# A nanobody on the acidic helices of a Cohnella DUF6809 protein

A glutamate sat in the middle of the site studied here, with more acidic side chains around it and a patch of isoleucine and methionine to one side. This helical surface belonged to the target, a DUF6809 family protein from Cohnella, possibly just one domain of it. The binder was a nanobody of 119 residues.

Target sequence: MNEWIKEVIIERYEALSEKAESKSELMALKDQAAAYEKILIGQLSDDTQEVMSQWMELHDQMISLQKQWLYVKGVQDGLQLLIFLLFNEEMFES

Starting nanobody: QVQLVESGGGLVQPGGSLRLSCAASGFIFNFAETYWVRQAPGKGPEWLSHMSRYTGLKKYTDSVKGRFTISRDNAKNTLYLQMNSLKPDDTAVYYCVAKRKYFGGKKYWGQGTQVTVSS

Every structure and outcome here was computed by prediction, and none was measured in an assay. Residues are numbered sequentially along each chain, without an antibody numbering scheme. Each step swapped nanobody residues in the best design so far and was compared with that design.

## The central glutamate and the flanking helix

The first step was R100->L in CDR3, where the arginine formed salt bridges with target E50 and the central glutamate, E57. The swap was predicted to be strongly deleterious, and the starting design stayed. No reliable complex emerged, probably because leucine offered no charge to pair with those carboxylates.

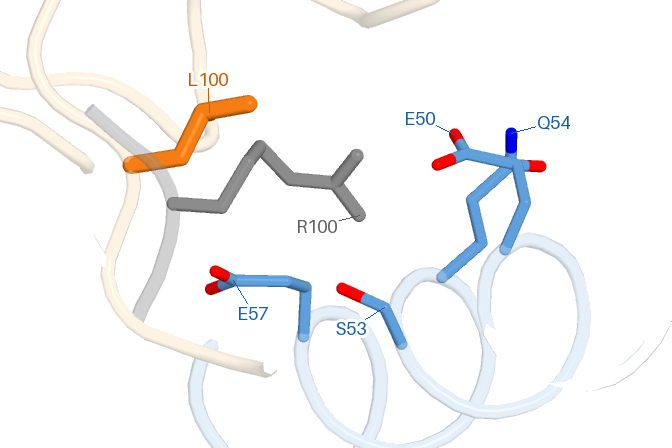
R100->L beside target E50, S53, Q54 and E57, with the old side chain gray, the new one orange and target residues blue. Each close-up shows one of several predicted models, with close polar atoms joined by dashes; the text goes by what most predictions agree on, which may be fewer bonds.

Step 2 combined I28->T, Y54->F and T55->P. I28 had no steady contact. In CDR2, Y54 hydrogen-bonded to the backbone of target E57 and lay against D60, Q61 and S64, while T55 rested on target I10, Y13 and E14 and hydrogen-bonded to E14. The variant was predicted to bind far worse and was dropped, its placement uncertain. Proline may have bent the loop as well as removing threonine's hydroxyl, but no swap was isolated.

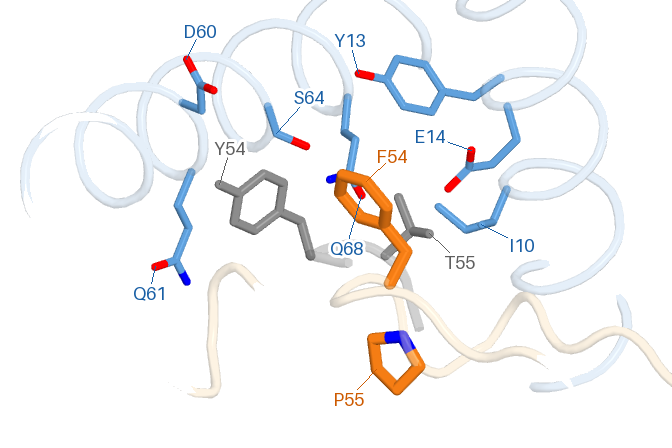
Y54->F and T55->P, overlaid on the earlier pose, near target I10, Y13, E14, D60, Q61 and S64.

Step 3, L57->Q, replaced a CDR2 leucine that lay across target I10, E11 and E14. This was predicted to be deleterious, so leucine remained. Glutamine still reached I10 and E14 but not E11. Elsewhere, the nanobody's Y102 gained contact with target S53, and R100 lost its bridge to E57. A polar amide probably suited isoleucine and the glutamates' carbon stems less well than leucine did.

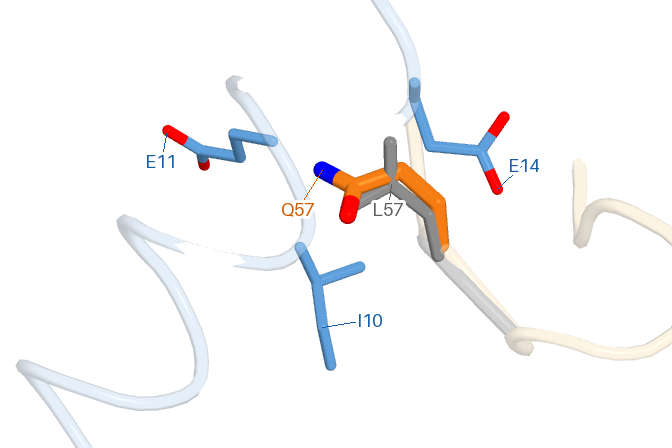
L57->Q next to target I10, E11 and E14.

In step 4, F31->Y changed a CDR1 ring resting on target E57, L58 and Q61, L57->A shortened the leucine over I10, and R100->S replaced the arginine paired with E50 and E57. Much worse binding was predicted, and the set was discarded. The nanobody found no dependable position. Given step 1, losing the arginine could have been enough.

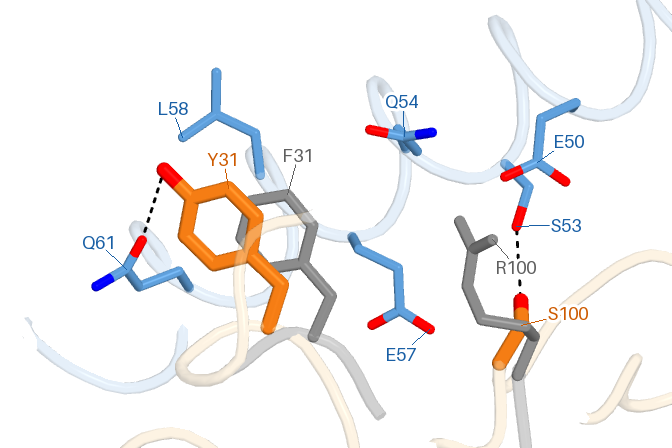
F31->Y and R100->S with target E50, E57, L58 and Q61.

## The hydrophobic patch and the CDR3 loop

Step 5 paired I28->E, at a position without steady contact, with F103->I. F103 nestled against target E37, I41, Q49, M52, S53 and M56, and its backbone hydrogen-bonded to E37. The pair was predicted to be strongly deleterious and was not kept. With no trustworthy structure, either cause remained plausible: a short, branched isoleucine fitting the patch poorly, or a new negative charge near an acidic target.

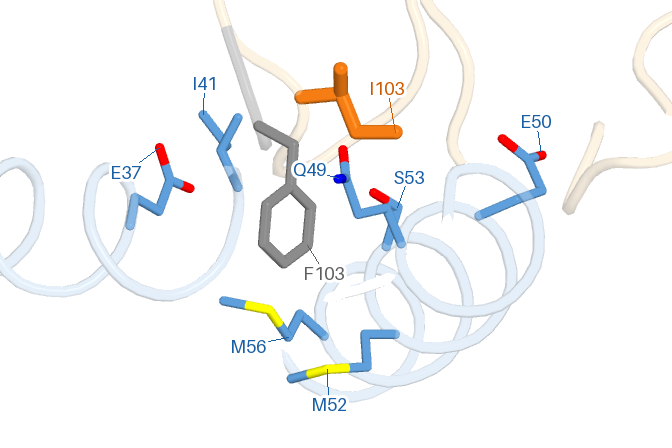
F103->I, overlaid on the earlier pose, among target E37, I41, Q49, M52 and M56.

Step 6 made I28->M, again off the interface, and Y102->R. The tyrosine lay along target M56, E57 and D60 and hydrogen-bonded to D60. Together the swaps were predicted to be neutral, leaving the starting design in place. M28 made no steady contact. R102 bridged to target E37 and D60 and touched S53 and M56, but the neighboring K101 lost its bridge to D60, so the gains and losses may have cancelled.

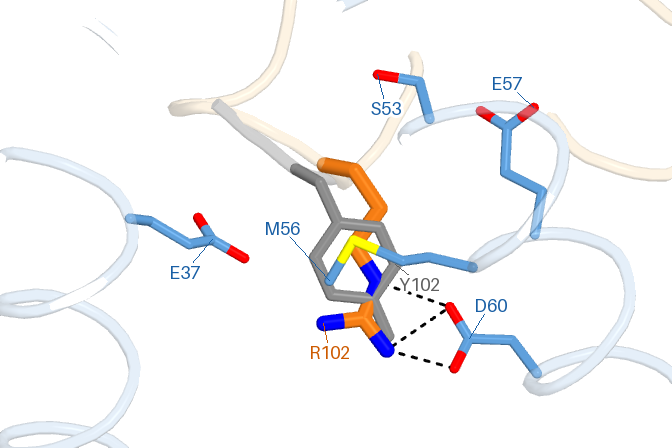
Y102->R with target E37, S53, M56, E57 and D60.

Step 7 was K106->G, at a CDR3 lysine with no lasting target contact. The swap was predicted to be beneficial and gave the new best design so far. Glycine made no steady contact either, although Y102 now leaned on target S53. The contacts did not explain the gain well; glycine may have let the loop settle more comfortably.

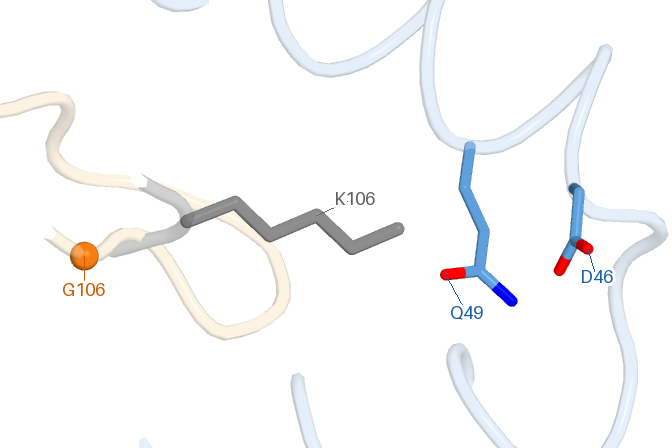
K106->G with target D46 and Q49.

Step 8 brought F31->L over target E57, L58 and Q61, L57->I over I10, E11 and E14, and Y102->K along S53, M56, E57 and D60. The combination was predicted to bind much worse and was set aside. I57 kept leucine's partners, but L31 lost target L58, K102 touched only S53, and F103 lost its backbone bond to E37. New bonds from the nanobody's R53 to D60, and from Y54 to D60 and the Q61 backbone, did not compensate. Thinner packing at position 102 was a plausible contributor.

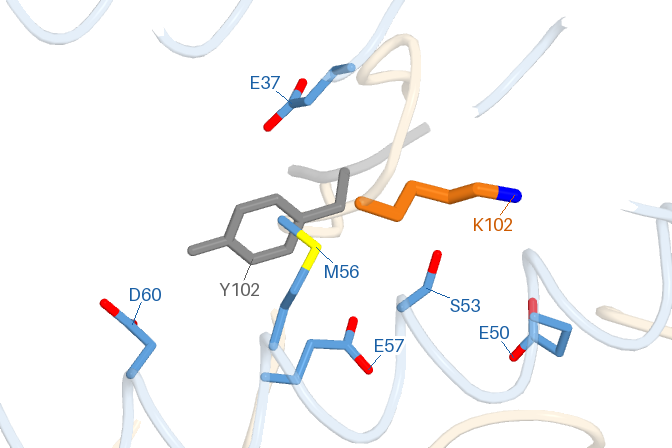
Y102->K near target S53, M56, E57 and D60.

## The surface around target D60 and Q61

Step 9 joined G26->L, at a CDR1 glycine that grazed target E50 and Q54, with Y54->E, at the ring over D60, Q61 and S64, and R100->L. The arginine now hydrogen-bonded to target S53 besides bridging to E50 and E57. The predicted effect was strongly deleterious, and nothing was carried forward. No clear binding mode remained. R100->L had done as much alone, and a glutamate beside D60 may have added repulsion.

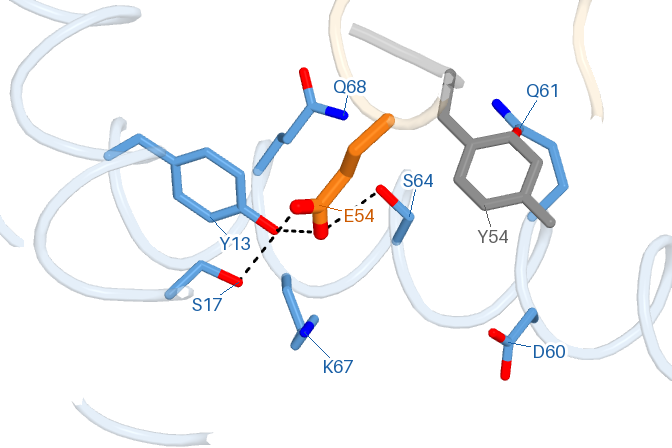
Y54->E near target D60, Q61 and S64.

Step 10 tried Y54->H, at the tyrosine bonded to the target E57 backbone, and F103->M, in the patch around I41 and M52. This pair was predicted to be neutral and was not adopted. Histidine kept the packing on target D60, Q61 and S64 without the hydrogen bond. Methionine traded target M56 for L40 and preserved the backbone bond to E37. The nanobody's R53 bridged to E57 and D60, while R100 let go of E57. A smaller ring and a flexible hydrophobic chain seemed adequate substitutes.

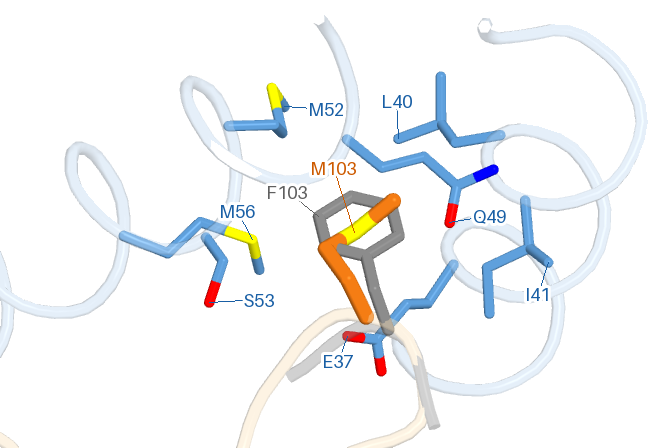
F103->M among target E37, L40, I41, M52 and M56.

In step 11, F103->M returned to that patch alongside F31->N, at the ring on target E57, L58 and Q61, and S52->K, at a CDR2 serine that brushed E14. Better binding was predicted, and all three swaps entered the best design so far. N31 touched only E57, K52 still just brushed E14, and M103 sat as in step 10. R53 took over from K101 in bridging to target D60. Added positive charge near E14 may have helped, but no single swap could be credited.

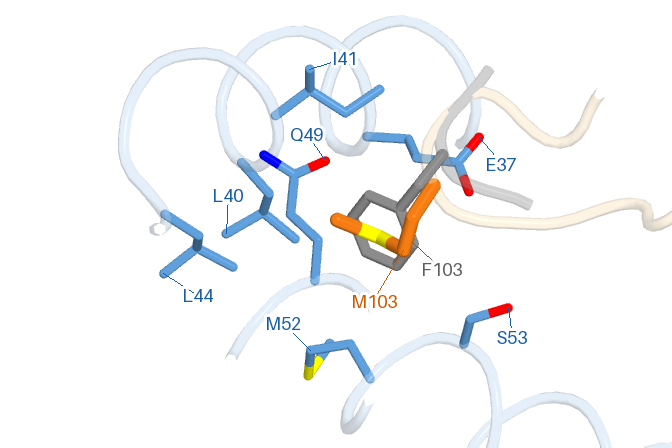
F103->M with target E37, L40, I41, L44 and M52.

Step 12 combined N30->G, where the asparagine only skimmed target Q61, with Y102->N, at the ring along S53, M56, E57 and D60. The variant was predicted to bind worse and was dropped. G30 had no steady contact. N102 kept the hydrogen bond to D60 but packed only on M56, which M103 now also touched, and R53 lost its bridge to D60. The hydrogen bond apparently could not replace a large side chain, though the glycine may have contributed.

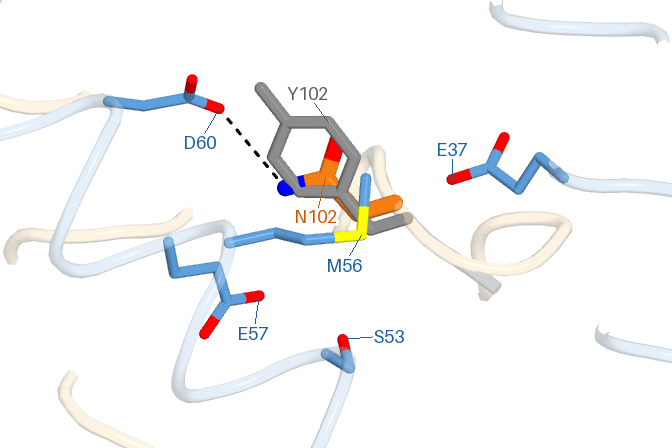
Y102->N beside target S53, M56, E57 and D60.

Step 13 made N31->R next to target E57, Y54->Q over D60, Q61 and S64, and R100->K at the arginine holding E50, S53 and E57. The set was predicted to be strongly deleterious and was rejected. The complex could not be modelled with confidence. Lysine kept the charge, but may have lacked the reach and broad hydrogen-bonding group of arginine; the other swaps left this uncertain.

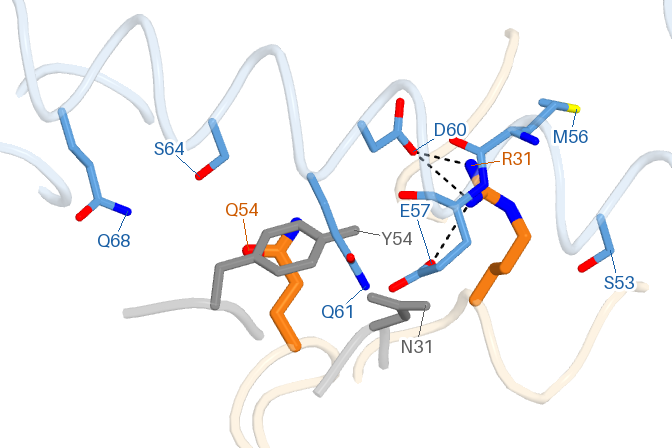
Y54->Q and N31->R near target E57, D60, Q61 and S64.

Step 14 repeated R100->K, between target E50 and E57, with Y102->E, at the tyrosine bonded to D60. Binding was predicted to be far worse, so the best design so far was unchanged. Again the placement was unreliable. A carboxylate facing E57 and D60 would probably be repelled, so lysine could not be blamed alone.

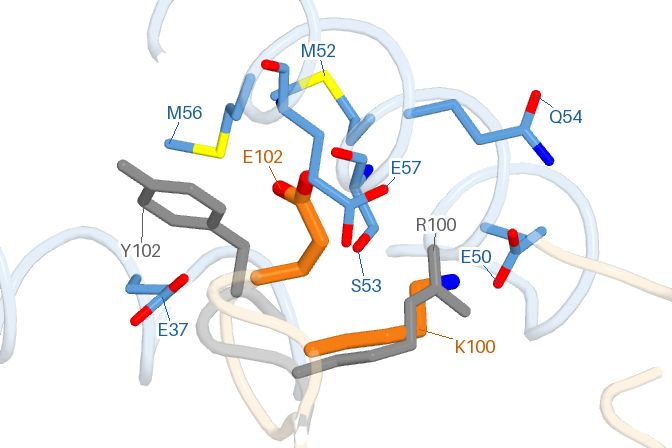
Y102->E and R100->K, overlaid on the earlier pose, with target E50, S53, M56 and E57.

Step 15 introduced N31->K beside target E57, R53->N at the arginine bridging to D60, and M103->Y in the patch of L40, I41 and M52. These swaps were predicted to be strongly deleterious and were left behind. No convincing complex was obtained. The lost salt bridge or a hydroxyl forced into the hydrophobic patch could have been responsible. Ring size alone seemed unlikely, since phenylalanine had fitted there.

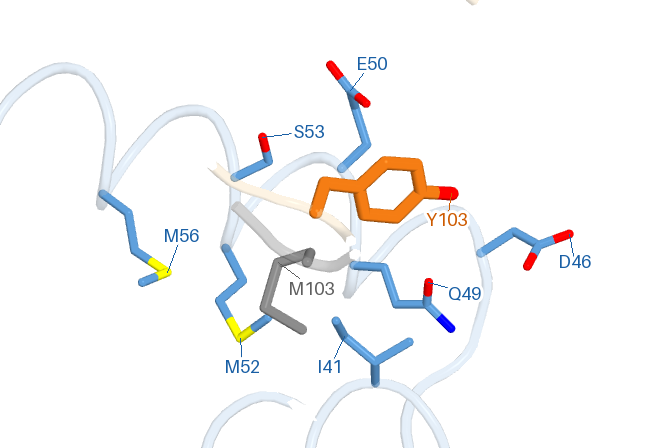
M103->Y near target I41, Q49, M52 and M56.

Step 16 made Y54->H alone, replacing the tyrosine that covered target D60, Q61 and S64 and bonded to the E57 backbone. The swap was predicted to be neutral, and tyrosine stayed. Histidine retained the packing and lost that bond, while the backbone of the nanobody's G26 bonded to target Q54. The tyrosine's hydrogen bond therefore appeared dispensable.

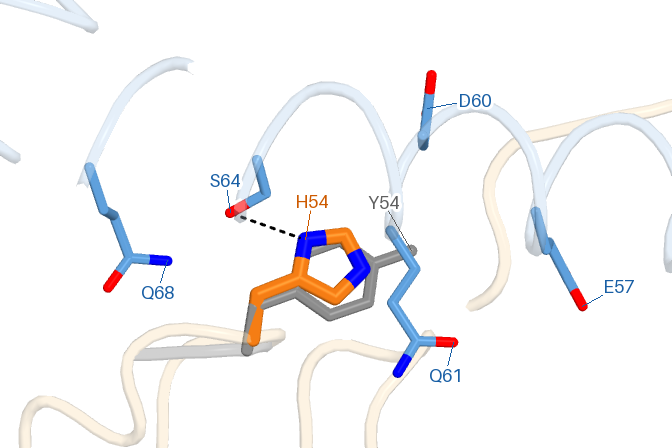
Y54->H with target E57, D60, Q61 and S64.

## CDR1 beside target E50 and Q54

Step 17 coupled Y54->H, over target D60, Q61 and S64, with G26->P, at the glycine grazing E50 and Q54. The pair was predicted to be beneficial and became the best design so far. H54 sat as before, while P26 pressed against E50 and its backbone bonded to Q54. R53 added packing on target D60, and Y102 gained a backbone bond to S53 as R100 lost its bond there. Since histidine alone had been neutral, proline probably supplied the gain, through its contact with E50 or by stiffening CDR1.

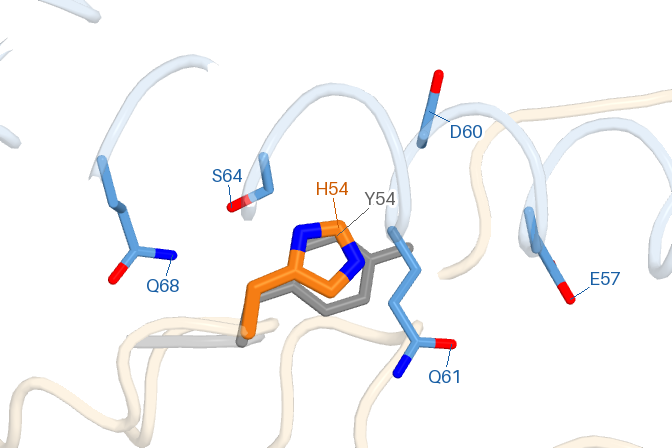
Y54->H against target E57, D60, Q61 and S64.

Step 18 paired F27->S, at a CDR1 ring lightly touching target E50, Q54 and E57, with R100->N, at the arginine bridging to E50 and E57. The variant was predicted to bind far worse and was not kept. N100 made no steady contact, S27 only skimmed E50, P26 lost its hold on E50 and Q54, and R53 no longer packed on D60. New bridges from R53 to E57 and K101 to D60 did not make up the loss, suggesting that charge elsewhere could not replace the arginine.

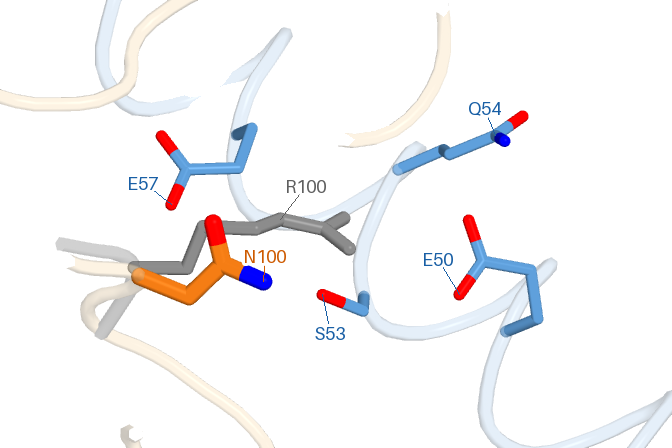
R100->N with target E50, S53, Q54 and E57.

## The interface as a whole

The overall best design came from step 17 and carried G26->P, F31->N, S52->K, Y54->H, F103->M and K106->G. It was predicted to bind far better than the starting nanobody, with moderate confidence in the modelled interface.

Final nanobody: QVQLVESGGGLVQPGGSLRLSCAASPFIFNNAETYWVRQAPGKGPEWLSHMKRHTGLKKYTDSVKGRFTISRDNAKNTLYLQMNSLKPDDTAVYYCVAKRKYMGGGKYWGQGTQVTVSS

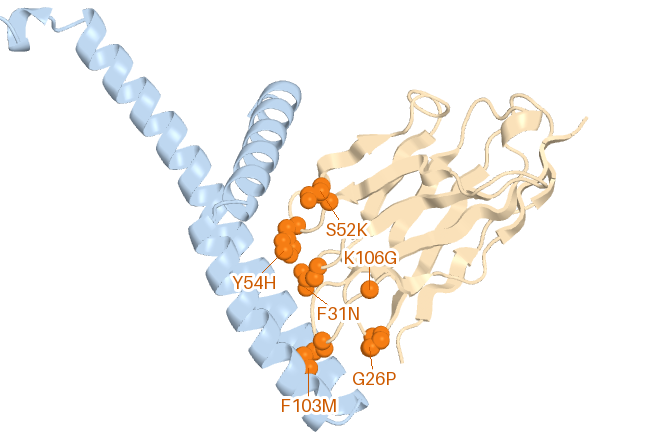
The whole final complex, with the target pale blue, the nanobody pale orange and the side chains that differ from the start as orange spheres.

The predictions favored arginine at nanobody position 100, paired with target E50 and E57; every variant without it fared far worse, including those with lysine. Position 103 suited methionine or phenylalanine in the patch around target I41 and M52. Position 102 suited a large side chain able to lie on M56 and bond to D60, either tyrosine or arginine.

In CDR2, the predictions favored a tyrosine or histidine ring at 54 over target D60, Q61 and S64, and leucine over glutamine at 57 against I10. R53 near D60 and T55 on E14 were retained but never changed alone. At the edges, glycine at 106 and probably proline at 26 helped, while N31 and K52 were supported only as part of a group.

The predictions argued against replacing R100. Less firmly, because these swaps came with others, they argued against new acidic residues facing this acidic surface, a small side chain at 102, and isoleucine or tyrosine at 103.